Mutations in a minibinder designed against a DUF6378 domain-containing protein

The target was a DUF6378 domain-containing protein.

Target sequence: MDKTVFLEDVRDIVEEREEQHGSPKEIFESIAIFWSDYLYRAYGCEVDLSGMDVALMMAQFKIARVIANPGKALDSLMDIAGYAACAAELGGLSKE

Starting binder sequence: NEEEEVIEGESESERIKRLAKENSEVAREYKEALEAGEELSPEELKRAAKALATLMKLAADYFS

In silico complex, binder last:
């Protein structure tokens, strides 16, 4: 697949998923609450994970999926790009 | 709260949005309890664990 076509397809998927699933913000920020508490209880780490951190961790999971299931690597690569887009939005990141 | 709960006439999209909202409310209640220094009962911890499990499935399926 051409890389420009790949990115166009990812954009379409991201838009469709927001329409069908709603904003990822509530889901990922809520997971961050639970995972932050886990780190505190298990290791004494006083960290305040963000929804961005959760989105990045979901991308790490999809990297493992590419390795474990090469037959669906394209789907997993598109998912990695989708989670990266979610991470950027949740982190409020922008170009300067 | 439960994956098996079915509401008649509810679309898959409506179900996903409802589960996200309901379980995110559990997460907010959990955070508030921790901030207030409250100790959670076994039942409250079980409710929180179920909410996390549901939210993780929703997150994993967001793009799958």
């Amino acid at each position: 697949m051409d890389k420009t076509v790949f990115l166009e397809d990812v954009r379409d998927i991201v838009e469709e998923r927001e329409e069908q699933h709603g904003s990822p913000k509530e889901i990922f920020e809520s997971i961050a609450i639970f995972w932050s508490d886990y780190l505190y209880r298990a290791y004494g780490c006083e960290v305040d994970l963000s929804g961005m951190d959760v989105a990045l961790m979901m991308a790490q999971f999809k990297i493992a999926r590419v390795i474990a299931n090469p037959g669906k690597a394209l789907d997993s690569l598109m998912d990695i790009a989708g989670y990266a887009a979610c991470a950027a939005e949740l982190g409020g990141l922008s170009k300067e | 709260n439960e994956e098996e709960e079915v509401i008649e006439g509810e679309s898959e999209s409506e179900r996903i949005k409802r589960l996200a909202k309901e379980n995110s409310e559990v997460a907010r209640e959990y955070k508030e309890a921790l901030e207030a220094g409250e100790e959670l009962s076994p039942e409250e911890l079980k409710r929180a664990a179920k909410a996390l499990a549901t939210l993780m499935k929703l997150a994993a399926d967001y793009f799958s």

All structures and effects reported here were computed, not measured, and each effect reflects a prediction of interface quality.

Round 1 introduced L52K in the binder's second helix, and the predicted effect was neutral. Leucine had packed against target Ile31 and Phe34, whereas lysine kept only Phe34, probably through the hydrocarbon part of its side chain. The starting design remained the baseline.

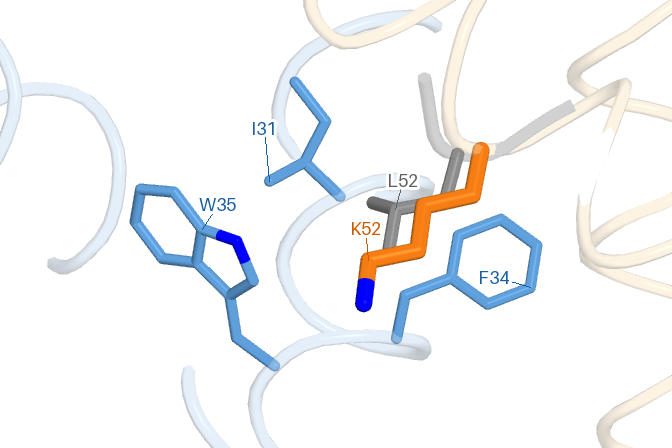
L52K beside target Ile31, Phe34 and Trp35, with the old side chain in gray, the new one in orange and target residues in blue. Here and below, any dashes link polar atoms that lie close in one sampled model; some don't hold up in repeat predictions, and the text doesn't count them.

In round 2, A27L in the first helix had a strongly negative predicted effect. Alanine had rested against target Ser30 and Phe34, and with leucine the complex could not be modelled reliably. The space there probably admitted little more than a methyl group.

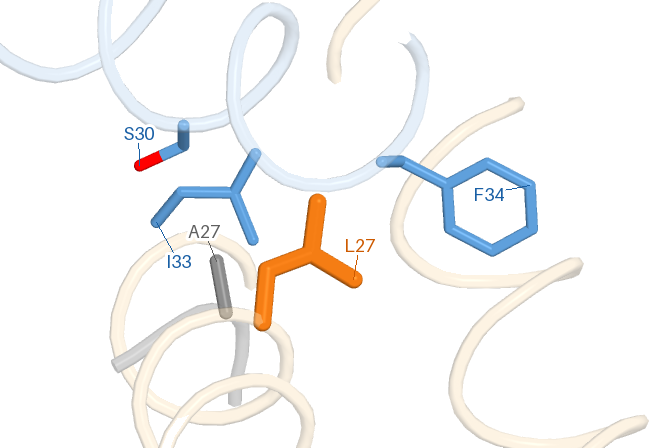
A27L with target Ser30, Ile33 and Phe34.

Round 3 tested S13T, also in the first helix, with a negative predicted effect. Like serine, threonine packed on target Gln20 and hydrogen-bonded to its backbone. A backbone hydrogen bond to target Arg17 shifted from binder Phe63 to Asp61, but the contacts offered no clear explanation for the decline.

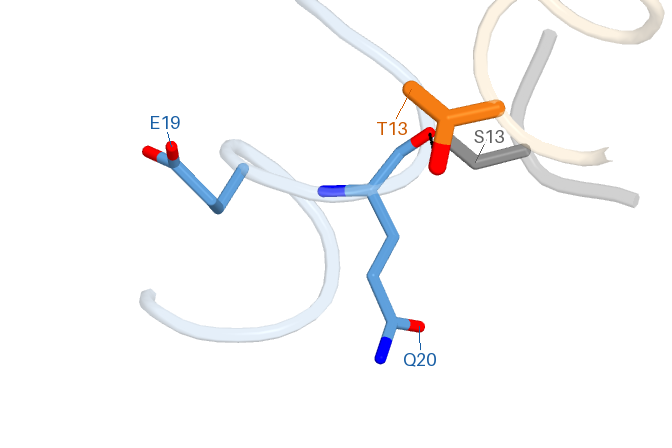
S13T with target Glu19 and Gln20.

Round 4 combined L34K, M56V and A59F, and the predicted effect was negative. Binder Lys34 added a salt bridge to target Asp37. Binder Phe59 spread across a hydrophobic patch including target Ile27, Phe28, Ile31 and Trp35, but lacked alanine's backbone hydrogen bond to target Tyr83. Valine at 56 only grazed target Ile31, where methionine had packed on both Ile31 and Trp35. The losses may have outweighed the gains, though no mutation could be singled out.

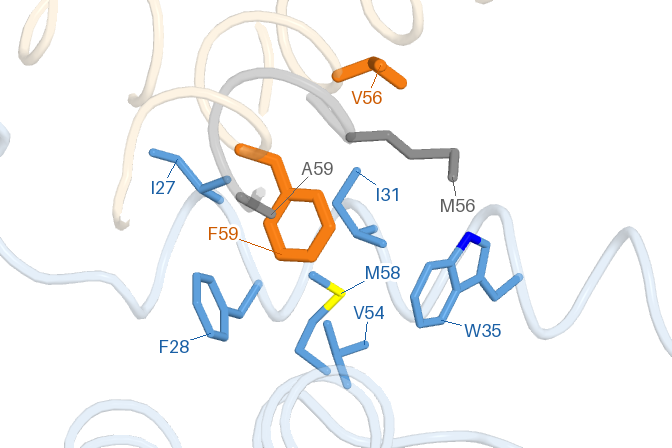
A59F and M56V with target Ile27, Phe28, Ile31, Trp35, Val54 and Met58.

For K31M, L34N and M56R in round 5, the predicted effect was negative. Methionine preserved lysine's packing on target Ile33, and asparagine replaced packing on target Asp37 with hydrogen bonds to Asp37 and Arg41. Arginine at 56 hardly reached target Ile31 and Trp35. Weakened contact there was shared with round 4 and was a possible cause.

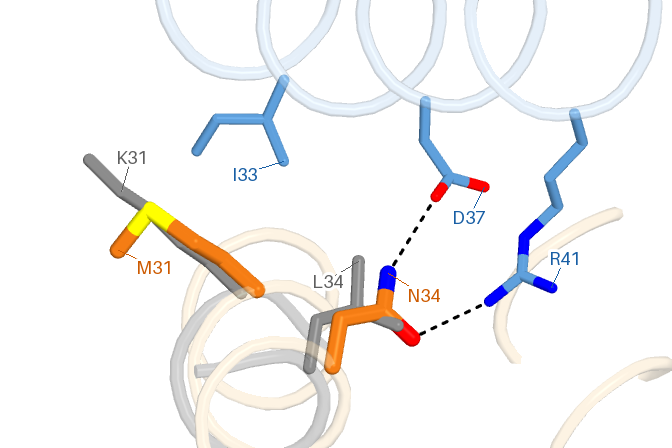
L34N and K31M with target Ile33, Asp37 and Arg41.

Round 6 brought together S24V, E32A and L52K, giving a positive predicted effect. Valine exchanged serine's hydrogen bonds to target Ser30 and the Glu26 backbone for packing on Glu26, which also formed a salt bridge with binder Arg28. Position 32 had no stable target contact before or after, and binder Lys52 again kept only target Phe34. Since L52K alone had been neutral, the gain probably involved S24V, E32A or the combination. All three were carried into the new baseline.

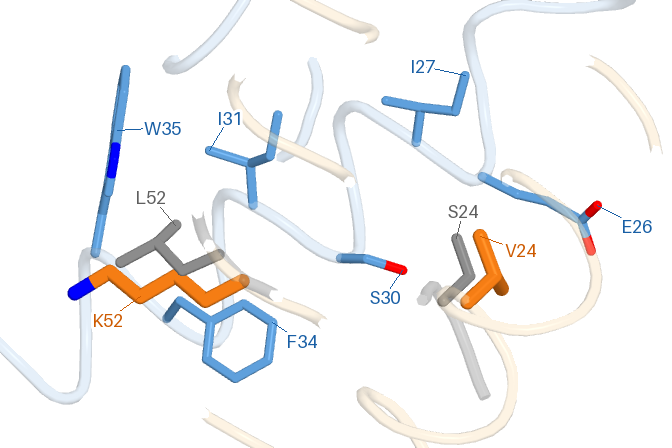
S24V and L52K with target Glu26, Ile27, Ser30, Ile31, Phe34 and Trp35.

In round 7, the predicted effect of A27L, Y30F and Y62R was strongly negative, and no dependable binding arrangement emerged. Y30F removed the hydroxyl that had bonded to target Asp37 and Arg41. Y62R removed a ring that had packed on target Arg17, His21 and Pro24. A27L had been as disruptive alone, so the cost of the other two was unknown.

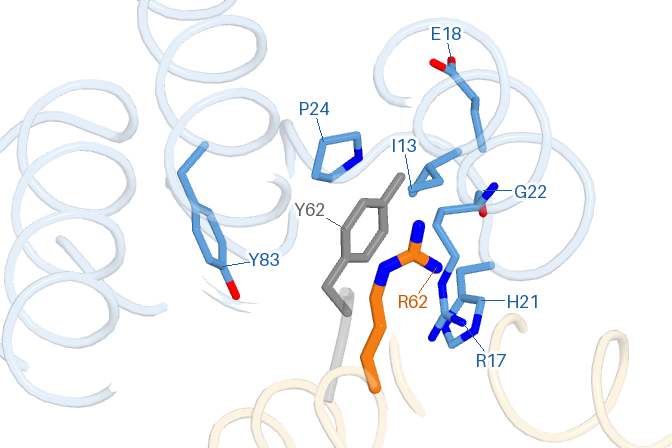
Y62R laid onto the earlier design's pose, with nearby target residues including Arg17, His21 and Pro24.

Round 8 made the single mutation A27G, whose predicted effect was strongly negative. Glycine gave up alanine's packing on target Ser30 and Phe34 and only brushed Ile33 and Phe34. Together with the leucine result, this suggested a close fit for a methyl group, although glycine may also have destabilized the helix.

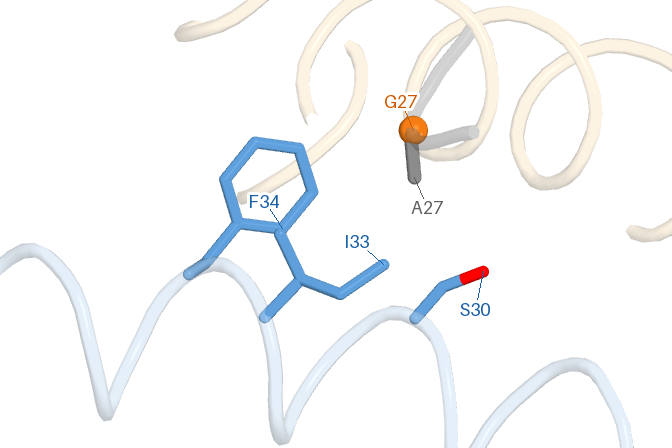
A27G with target Ser30, Ile33 and Phe34.

A48D, in the second helix, had a strongly negative predicted effect in round 9. Alanine had lain at the edge of target Phe34, and the aspartate variant could not be placed on the target with confidence. A carboxylate beside that nonpolar ring would probably lose hydration without gaining a partner.

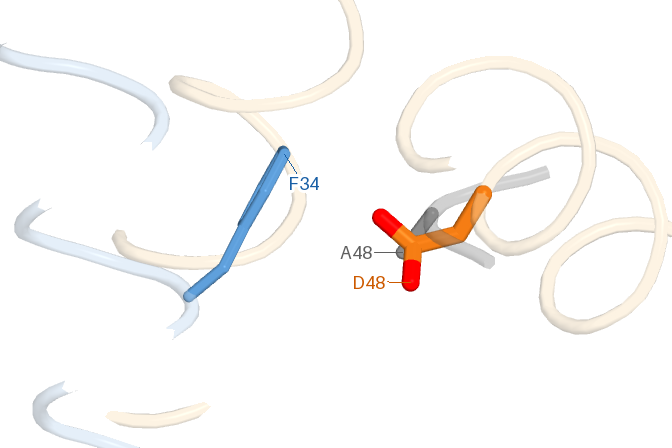
A48D with target Phe34.

Round 10 tested A51Q one helical turn along, and the predicted effect was strongly negative. This alanine had also made only slight contact with target Phe34, yet glutamine left the binding geometry uncertain. The longer, polar side chain may have crowded the ring or the binder's own helices.

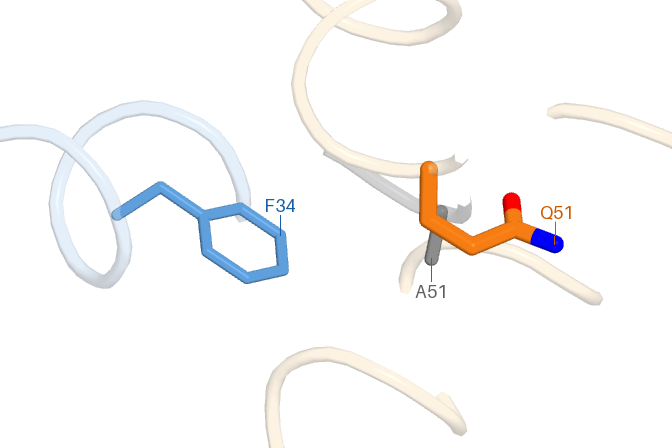
A51Q with target Phe34.

Round 11 joined A27I, K52M and F63D, with a strongly negative predicted effect and no reliable model of the complex. Isoleucine added bulk facing target Ser30 and Phe34, and methionine replaced the lysine on Phe34. Aspartate displaced binder Phe63, in the terminal loop, from a pocket lined by target Ile13, Val14, Arg17, Asp79, Gly82, Tyr83 and Cys86. Crowding at 27 and a charge near target Asp79 were both plausible causes.

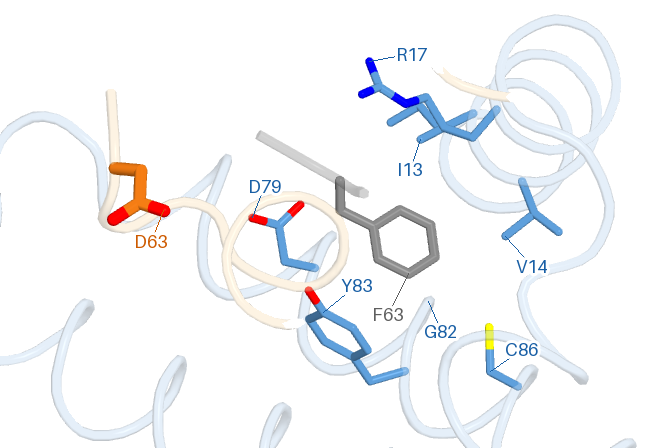
F63D laid onto the earlier design's pose, with target Ile13, Val14, Arg17, Asp79, Gly82, Tyr83 and Cys86.

In round 12, K52E, M56Y and D61P together had a negative predicted effect. Glutamate still packed on target Phe34, while tyrosine kept target Ile31 and hydrogen-bonded to Trp35 in place of packing on it. Proline gained packing on target His21 and a backbone hydrogen bond to Arg17, residues that aspartate had scarcely contacted. However, binder Ala59 lost its hold on target Phe28 and Tyr83. Proline may have distorted the end of the helix, but its contribution was not isolated.

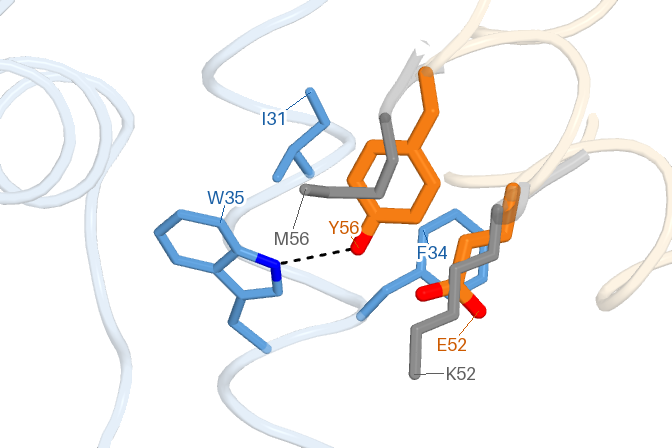
M56Y and K52E with target Ile31, Phe34 and Trp35.

The predicted effect of L58Q, in round 13, was strongly negative. Both side chains made only marginal contact with target Ile27, and binder Phe63 lost its packing on target Ile13. These small differences did not account for so large a decline. Leucine may have helped hold the binder's helices together.

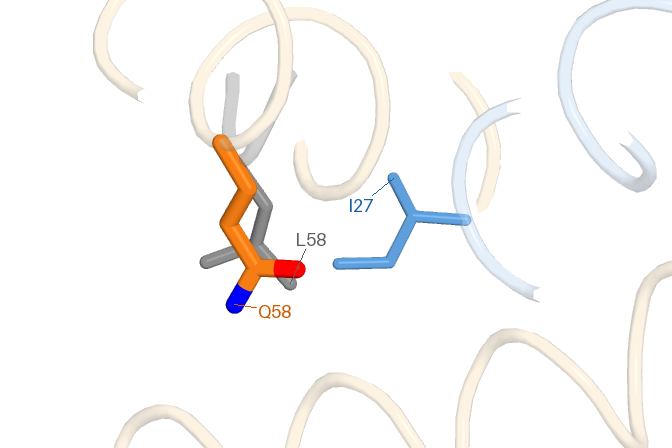
L58Q with target Ile27.

Round 14 tested A48L, for which the predicted effect was neutral. Leucine packed on target Phe34, which alanine had only skirted, and binder Leu55 also gained contact with that ring. Compared with A48D, this suggested that the site tolerated nonpolar bulk better than negative charge. The mutation was not kept.

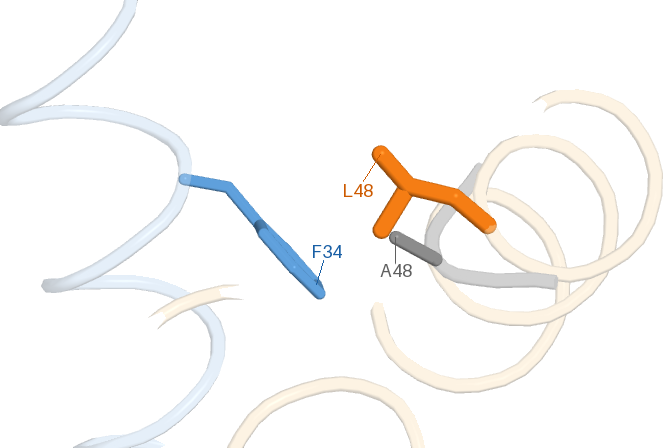
A48L with target Phe34.

F63I had little predicted effect in round 15 and was not adopted. Isoleucine retained packing on target Asp79, Gly82 and Tyr83 but lost Ile13, Val14, Arg17 and Cys86. Improved packing of binder Leu55 and Leu58 on target Ile31 and Ile27, respectively, may have compensated. The pocket apparently did not require an aromatic ring.

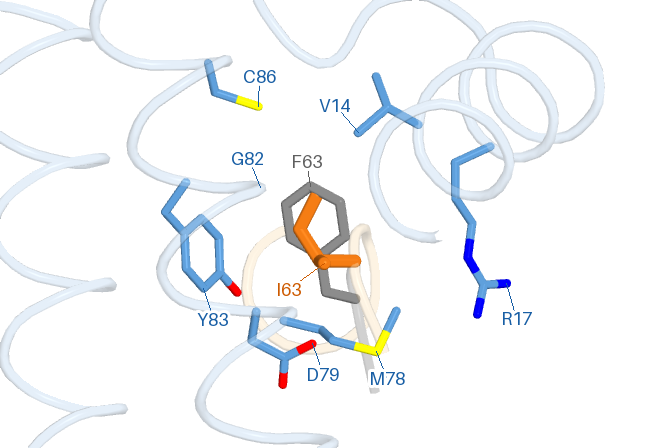
F63I with target Val14, Arg17, Met78, Asp79, Gly82, Tyr83 and Cys86.

Round 16 introduced K52Y, and the predicted effect was neutral, leaving the baseline unchanged. Tyrosine kept lysine's contact with target Phe34 and added both packing and a hydrogen bond to Trp35. These brought no evident benefit, consistent with a tolerant position.

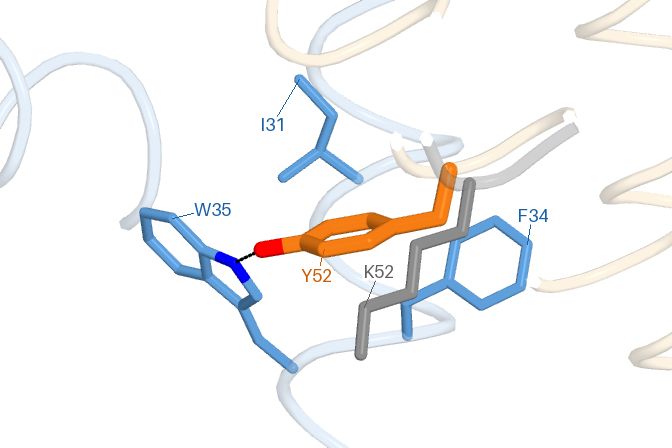
K52Y with target Ile31, Phe34 and Trp35.

For M56F in round 17, the predicted effect was negative. Phenylalanine packed on target Trp35 but lost methionine's contact with Ile31. A rigid ring probably adapted to this surface less well than a flexible chain.

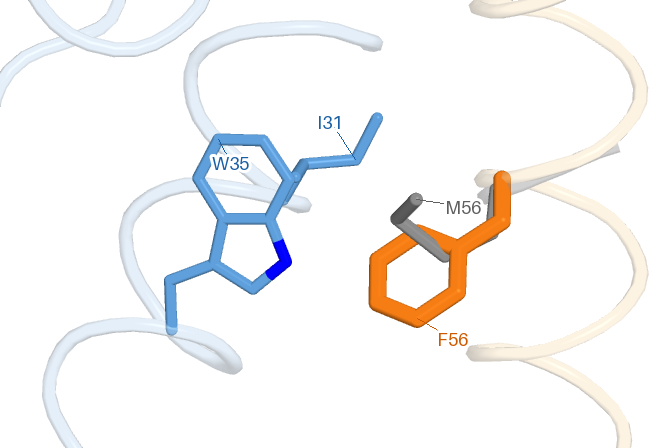
M56F with target Ile31 and Trp35.

In round 18, A60P produced a strongly negative predicted effect. Alanine had lightly touched target Met58 and Tyr83, whereas proline made no lasting contact. Further away, binder Ser13 lost its packing on target Gln20, binder Lys17 its hydrogen bond to the target Glu19 backbone, and binder Arg28 its salt bridge. Proline cannot donate a backbone hydrogen bond, and it may have bent the second helix and shifted the whole binder.

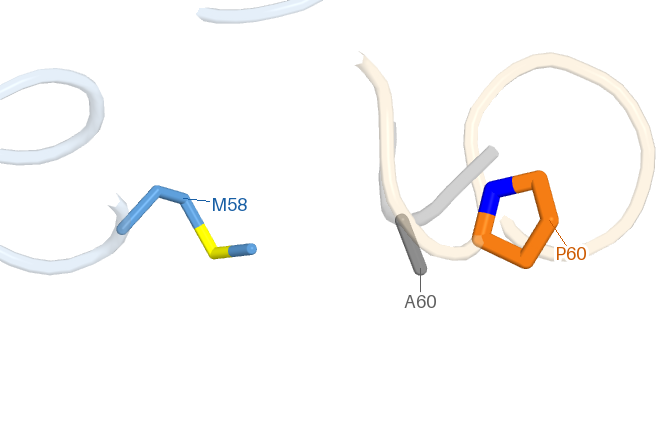
A60P with target Met58.

Round 19 tested M56Q, and the predicted effect was positive. Glutamine traded methionine's packing on target Ile31 and Trp35 for a hydrogen bond to Trp35, while binder Leu55 regained contact with target Ile31. A slender, uncharged side chain able to accept a bond from the indole NH appeared to suit the site. Tyrosine had also bonded to Trp35 in round 12, but was bulkier and came with other mutations. M56Q was kept.

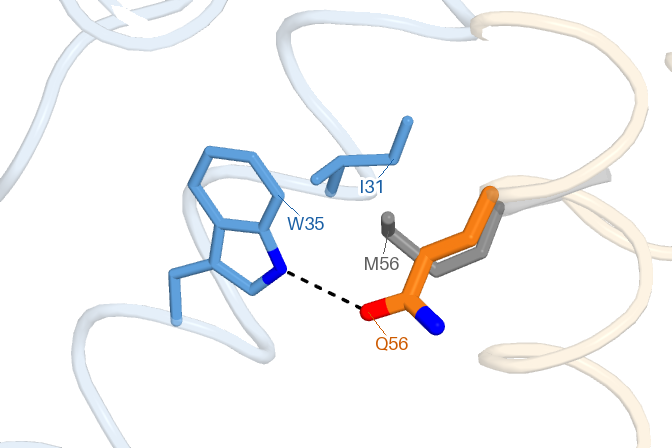
M56Q with target Ile31 and Trp35.

The best design overall carried S24V, E32A, L52K and M56Q. Its interface was modelled with confidence, and the predicted effect relative to the start was strongly positive.

Final binder sequence: NEEEEVIEGESESERIKRLAKENVEVAREYKAALEAGEELSPEELKRAAKAKATLQKLAADYFS

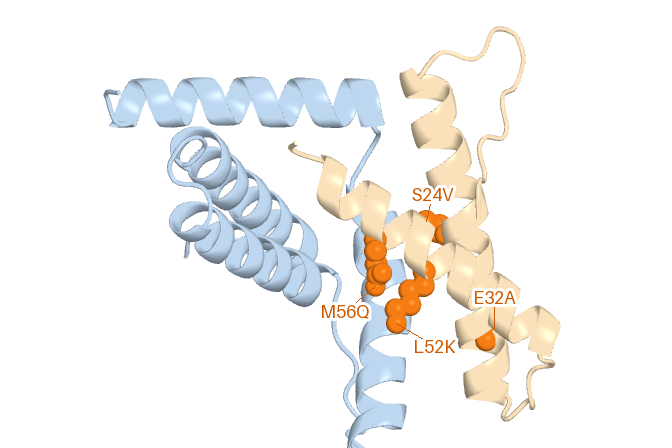
The final complex, with the target in pale blue, the binder in pale orange and side chains that differ from the start as orange spheres.

The predictions favored a binder that fitted closely around target Phe34, with alanine at binder positions 27 and 51 and a nonpolar residue at 48, while 52 accepted leucine, lysine or tyrosine. They favored glutamine at 56 facing target Trp35, leucine at 58, serine over threonine at 13, and phenylalanine or isoleucine at 63 in the pocket by target Tyr83. Binder Val24 and Arg28 met target Glu26, binder Tyr30 bonded to target Asp37 and Arg41, binder Leu55 and Ala59 covered target Ile27, Phe28 and Ile31, and binder Tyr62 lay on target Arg17, His21 and Pro24, although none of these positions was tested alone. The predictions disfavored leucine or glycine at binder position 27, aspartate at 48, glutamine at 51 or 58, phenylalanine at 56 and proline at 60. Additional contacts did not by themselves ensure a better predicted interface.